A binder for this serine aminopeptidase S33 domain-containing protein from Pseudomonadota must cover exposed aliphatic and aromatic side chains while accommodating the lysines and arginines among them. Burying greasy surface is generally favorable, but stripping water from a charge carries a cost.

Target sequence: MRTEEVVFSSAGTSLAGTLTLPANQSPCSCVVMVHGSGPQDRDGNISGFNVRIFKLLAEYFAQKGIAALRYDKRGCAQSGGSFINSGLSEMVNDACSAIDYAGERIEVDKRCIYVLGHSEGAVLAPEIGLKRPNLAGLIMLCASIRSFEEDFIKNSEVLNQDLAKVTGIKGILARWLFHTKDPAKSVADLRRKVEKTNSKRMWISFSRVSTKFYRETFNYDIKTYLRENKLPILAIGGSKDFQCHPDDTRQIPSISQSETTVHIIENMDHMLRTQEENPTLLSYKNAGEKPMMQEVKELISNWVRSKT

Starting binder, a 74-residue miniprotein: MNINQILAFRLLSMSDEELLKFLERVLAYKKGGDDGDIFDLFFGDDDDDDDDDDKEQKKENFKRLKKIVKKLMK

Predicted complex (target, then binder):
Amino acid sequence: MRTEEVVFSSAGTSLAGTLTLPANQSPCSCVVMVHGSGPQDRDGNISGFNVRIFKLLAEYFAQKGIAALRYDKRGCAQSGGSFINSGLSEMVNDACSAIDYAGERIEVDKRCIYVLGHSEGAVLAPEIGLKRPNLAGLIMLCASIRSFEEDFIKNSEVLNQDLAKVTGIKGILARWLFHTKDPAKSVADLRRKVEKTNSKRMWISFSRVSTKFYRETFNYDIKTYLRENKLPILAIGGSKDFQCHPDDTRQIPSISQSETTVHIIENMDHMLRTQEENPTLLSYKNAGEKPMMQEVKELISNWVRSKT
Amino acid sequence: MNINQILAFRLLSMSDEELLKFLERVLAYKKGGDDGDIFDLFFGDDDDDDDDDDKEQKKENFKRLKKIVKKLMK
């Protein structure tokens, strides 16, 4: 396994990343990795959530003769630009630029480039595929196909339930800060705020957020892109994913026009780790200390090799 | 996860000792102090281009947090 630090341009912005190469195969297939939501580095880490999903996948793929390209999200870590001024369109365009860069590498077979997205990155993968129709396939991990409003309401209800279980001072403080009395009203109010403002940034609760991100997310319908998709899809969900329900993954074949392979991995959570109990938000506290499930790594590598 | 889930996770993941230190820092924090921004430490605000409106909103958010913590500690 060899690693190379790389820089590529996306619309005048320098994006920094890592190309992970197998020791013995050239040219080889390459998987370009697309982040979930939040200010993620190239490994897929956010502060407090160091689960290293993309690093672990890239290292496993190299053992299987598959290259991987991962990069720091725009405005994060060593990449230029501004995360707080970015939305979904920048994430899609940056992924397209990463694909183009991978295709310029002599170590990479440009006919065998795949996009792998996790969570929100999986939601973006069909649009990326339409913008780069020469991709060999799309790998969608833990996708949601429901609207942002539906996800917001469900996530708020789950959070309220988790907060209600916490005793003591910590629980009282957490509920005062984060309980959402009427999630449907809250997301409707957020939508109106996003529609009225001309500011690039706005404040939600205690956090500054990208107006562009929320505006684009409210208007994003993955099904539009899935209906037009012609690329092969590997879609994988986990039976213990409370953020992106596995039924959403099961629905993808009924929407996409192309060959779609679906797996729901028993006892896999949103972080691709084993979860045998009913998960709560706190179930993630030690996720980075668990190994990634072998089954998900095998399913992806076998599928990529079967297409090569 | 949405923003509130991330922030709740950070709060709920604290040990009792970490929580007490956090509460003490919130109550003892002085405007214009040099201890770093308690909001940035806890809430994970990683922007490095705060403007005047952002600084003012952070002050208002801190006042809200301190008021809540004072009520909790009564």

Every structure and binding outcome here is computed, with no measurement behind it. Each step is made on, and compared with, the best design so far, called the working design.

## Step 1: position 13

Swapping serine 13 to glutamine leaves predicted binding about the same. In the binder's first helix, Ser13 rests against the target's Lys285 and makes a backbone hydrogen bond to it, whereas glutamine only grazes that lysine. New contacts from the binder's fourth helix may offset the loss. Serine stays.

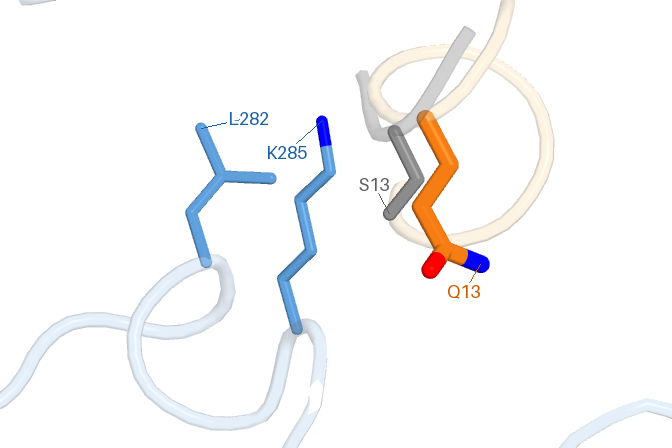
Serine 13 to glutamine beside the target's Leu282 and Lys285, with the old side chain gray, the new one orange and target residues blue. Here and below, any dashes link polar atoms that lie close in one sampled model; some don't hold up in repeat predictions, and the text doesn't count them.

## Step 2: position 4

The asparagine 4 to tyrosine variant is predicted to be an impaired binder. Both residues lie against the target's Phe178, but with tyrosine the binder shifts, and its Leu12 and Ser13 lose their backbone hydrogen bonds to the target's Lys170 and Lys285. The bulky ring may fit only by displacing the first helix. The swap is dropped.

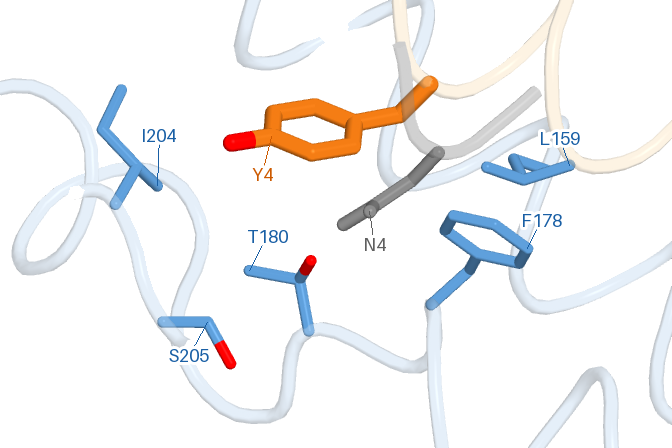
Asparagine 4 to tyrosine near the target's Leu159, Phe178, Thr180 and Ser205.

## Step 3: position 50

Changing aspartate 50 to methionine gives a better binder in the model. This loop residue gives up a salt bridge with the target's Arg208 and instead lies against both Arg208 and Trp203. A flexible, nonpolar chain can cover an indole ring and an arginine's hydrocarbon stem, which is plausibly worth more than an exposed ion pair. Met50 enters the working design.

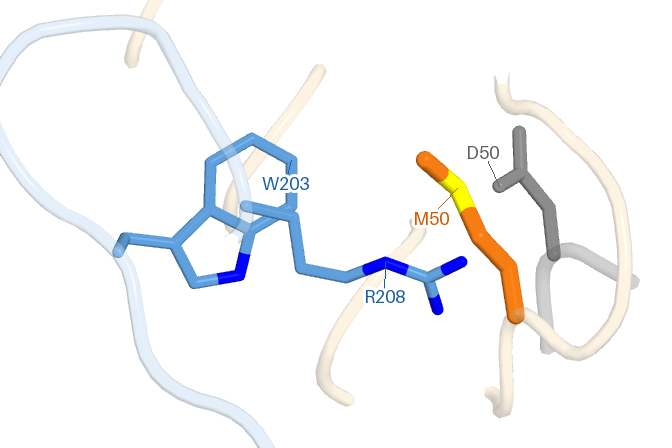
Aspartate 50 to methionine with the target's Trp203 and Arg208.

## Step 4: position 13

With serine 13 to glycine, predicted binding deteriorates. The backbone hydrogen bond to the target's Lys285 survives, but the packing against it disappears. Since glutamine also loses most of that contact without penalty, the likelier cause is glycine's flexibility, which tends to destabilize helices. Serine is retained.

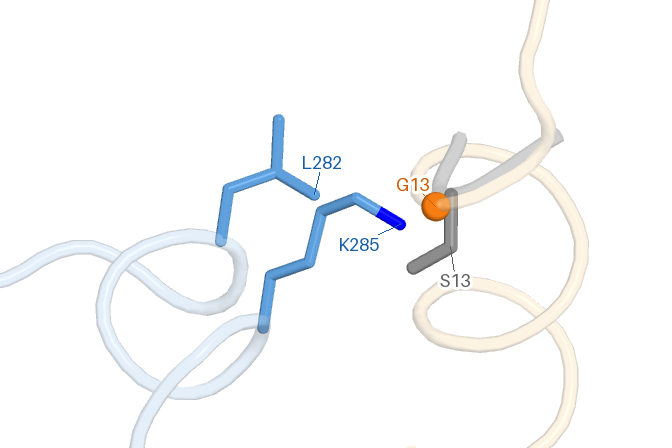
Serine 13 to glycine beside the target's Leu282 and Lys285.

## Step 5: position 5

The glutamine 5 to methionine variant comes out as a weaker predicted binder. Either side chain reaches from the first helix to the target's Asn155 and Leu159, so the local contacts do not explain the result. Farther away, the binder's Asp48 and Asp49 lose backbone hydrogen bonds to the target's Arg208, which may contribute. Gln5 remains.

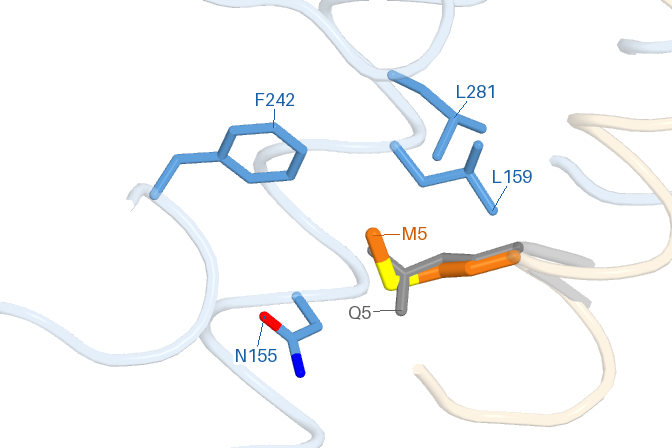
Glutamine 5 to methionine among the target's Asn155, Leu159, Phe242 and Leu281.

## Step 6: position 58

Swapping lysine 58 to methionine yields a worse binder by prediction. Both residues, in the fourth helix, lean on the target's Trp203. Lysine can offer an aromatic ring a positive charge as well as a hydrocarbon chain, and may also help balance the binder's nearby acidic stretch. Methionine provides no such charge, and the swap is discarded.

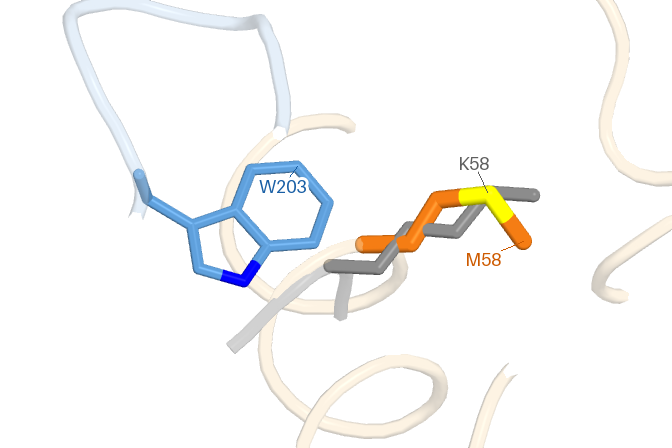
Lysine 58 to methionine against the target's Trp203.

## Step 7: positions 4 and 68

With asparagine 4 to lysine and isoleucine 68 to phenylalanine together, modelled binding improves. Lys4 keeps the contact with the target's Phe178 and moves its hydrogen bond from Ser205 to Thr180. In the fourth helix, Ile68 touches the target's Trp176 and Leu177, while the broader Phe68 spans Ile172, Leu173 and Trp176.

A long chain with a polar tip suits the edge of a hydrophobic patch, and an aromatic ring suits its middle. Neither swap is tested alone, so the credit cannot be divided. Both are carried forward.

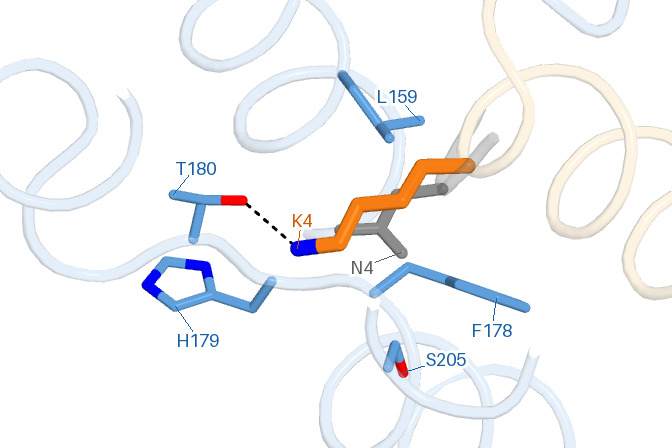
Asparagine 4 to lysine near the target's Leu159, Phe178, Thr180 and Ser205.

## Step 8: position 57

For the glutamine 57 to glutamate variant, the computed verdict is an impaired binder. Glutamate keeps this fourth-helix position against the target's Trp203 and adds a salt bridge to Lys193. However, the binder's neighboring Asp54 loses its hydrogen bond to the target's Trp203 and its packing on Arg208. Another negative charge in this acidic region may disturb more than it adds. Gln57 stays.

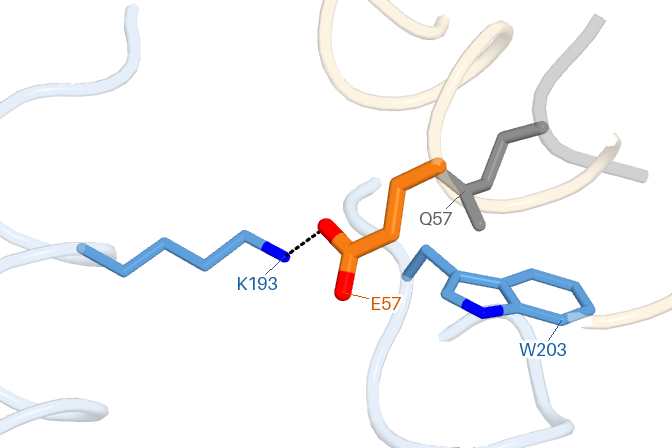
Glutamine 57 to glutamate with the target's Lys193 and Trp203.

## Step 9: position 49

Changing aspartate 49 to glutamine brings no clear change in predicted binding. In the working design this loop aspartate only brushes the target. Glutamine hydrogen-bonds to the target's Ser82 and Asn85, and through its backbone to Arg201. Such bonds from a flexible loop may merely replace bonds to water. The swap is not kept.

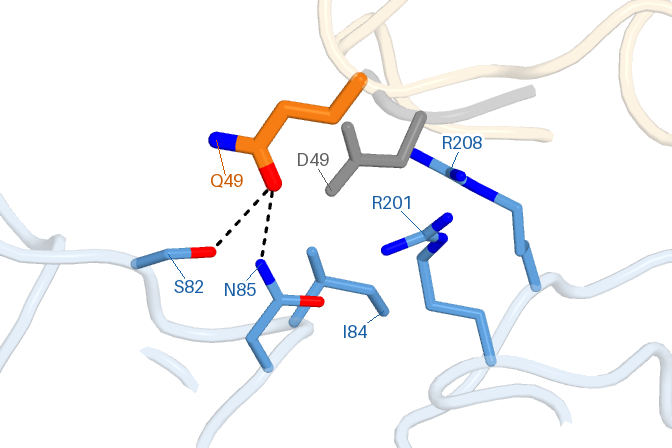
Aspartate 49 to glutamine near the target's Ser82, Asn85, Arg201 and Arg208.

## Step 10: positions 7 and 47

After leucine 7 to tryptophan and aspartate 47 to glutamate, computed binding holds roughly steady. Trp7 meets the target's Phe178 as leucine does, finding no further partner. In the loop, Glu47 reaches the target's Ile84, where aspartate has no lasting contact, while the binder's Ile3 leaves the target's Ser207. The swaps could each be neutral or could cancel, and neither is adopted.

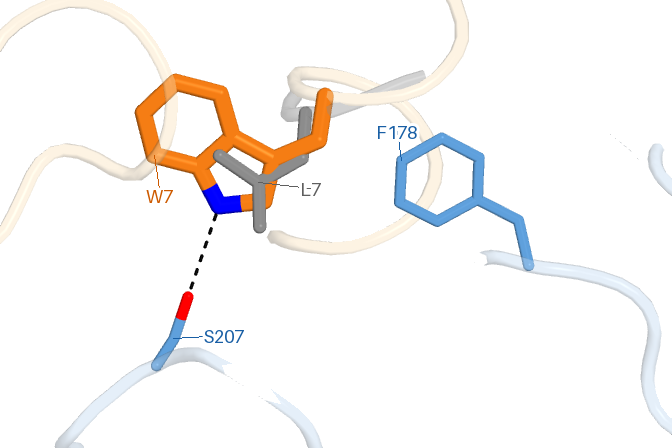
Leucine 7 to tryptophan beside the target's Phe178 and Ser207.

## Step 11: position 10

The arginine 10 to lysine variant is predicted to be an equivalent binder. From the first helix, either residue hydrogen-bonds to the backbone of the target's Ser47. A long, positively charged donor seems sufficient, whatever its head group. Arg10 is retained.

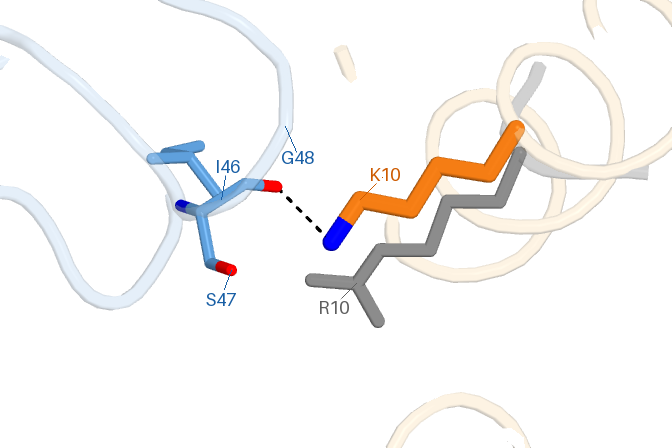
Arginine 10 to lysine by the target's Ile46, Ser47 and Gly48.

## Step 12: position 4

Swapping lysine 4 to arginine makes little difference to predicted binding. Arginine still lies along the target's Phe178, but hydrogen-bonds to that residue's backbone instead of Thr180. Both flexible, basic chains apparently fit where tyrosine's rigid ring is disfavored. The working design keeps Lys4.

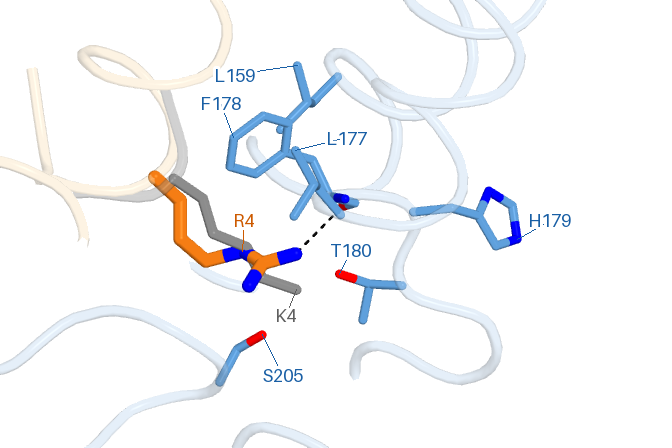
Lysine 4 to arginine near the target's Leu159, Phe178 and Thr180.

## Step 13: position 72

With leucine 72 to valine, modelled binding is essentially unchanged. Near the end of the fourth helix, leucine touches the target's Ile169 and Ile172, while the shorter valine reaches only Ile172. The Ile169 contact therefore seems to contribute little. Leu72 stays.

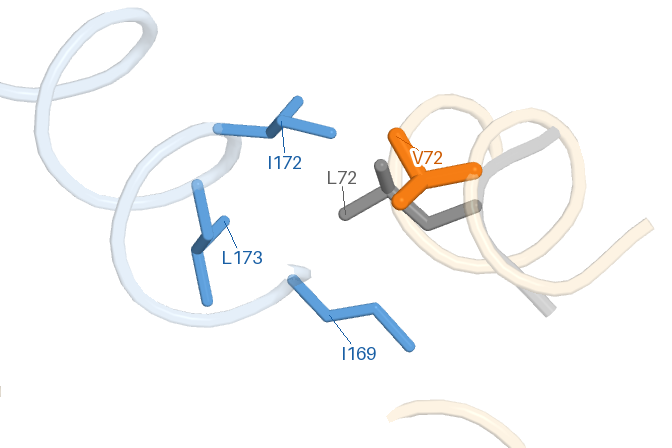
Leucine 72 to valine facing the target's Ile169, Ile172 and Leu173.

## Step 14: position 7

The leucine 7 to serine variant is predicted to be an improved binder. Serine still touches the target's Phe178, and the binder's Lys4 and Ala8 now reach the target's Leu159. The binder's Phe42 also replaces its Phe43 against the target's Phe206. A small side chain may let these neighbors settle closer, although the tolerance of tryptophan in step 10 argues against simple crowding. Ser7 is kept.

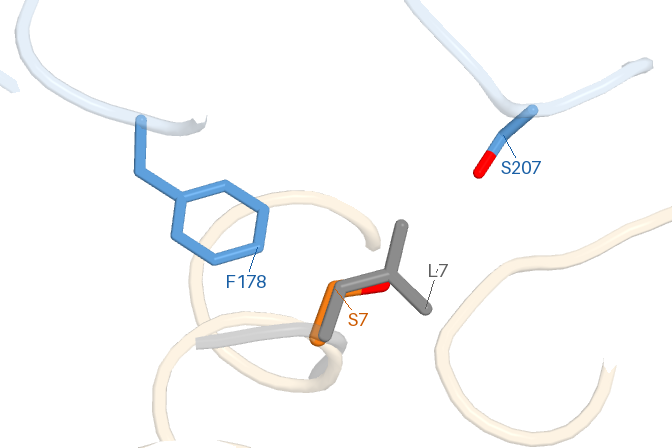
Leucine 7 to serine beside the target's Phe178 and Ser207.

## What this target wants

The best design overall carries Lys4, Ser7, Met50 and Phe68. It is predicted to bind far better than the start, with a confidently modelled interface.

Final sequence: MNIKQISAFRLLSMSDEELLKFLERVLAYKKGGDDGDIFDLFFGDDDDDMDDDDKEQKKENFKRLKKFVKKLMK

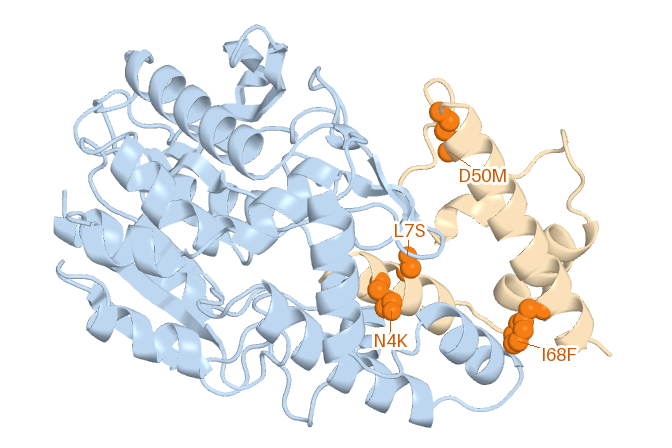
The final complex, with the target pale blue, the binder pale orange and side chains that differ from the start as orange spheres.

The predictions favor a first helix that lays nonpolar side chains across the target. The binder's Phe9 meets the target's Phe49, Leu281 and Tyr284, while its Ala8, Leu11 and Leu12 cover the surface around the target's Leu159, Val166, Leu173 and Phe178. These positions were not varied, so their role is inferred from contacts. Binder residues 12 to 14 add backbone hydrogen bonds to the target's Lys170 and Lys285. Along this helix, the models favor small serine at 7 and accept either lysine or arginine at 4 and 10.

Around the target's Trp203 and Arg208, they favor methionine at binder position 50, neutral glutamine at 57 and lysine at 58, with Asp54 supplying a salt bridge. The binder's Phe42 and Leu65 cover the target's Phe206. Phenylalanine at 68, favored in combination with Lys4, covers the target's Ile172, Leu173 and Trp176, and either leucine or valine serves at 72.

The predictions argue against tyrosine at binder position 4, glycine at 13, methionine at 5 or 58, and glutamate at 57. An added salt bridge or a greasier side chain is no gain in itself, so judge each swap by what happens across the whole interface.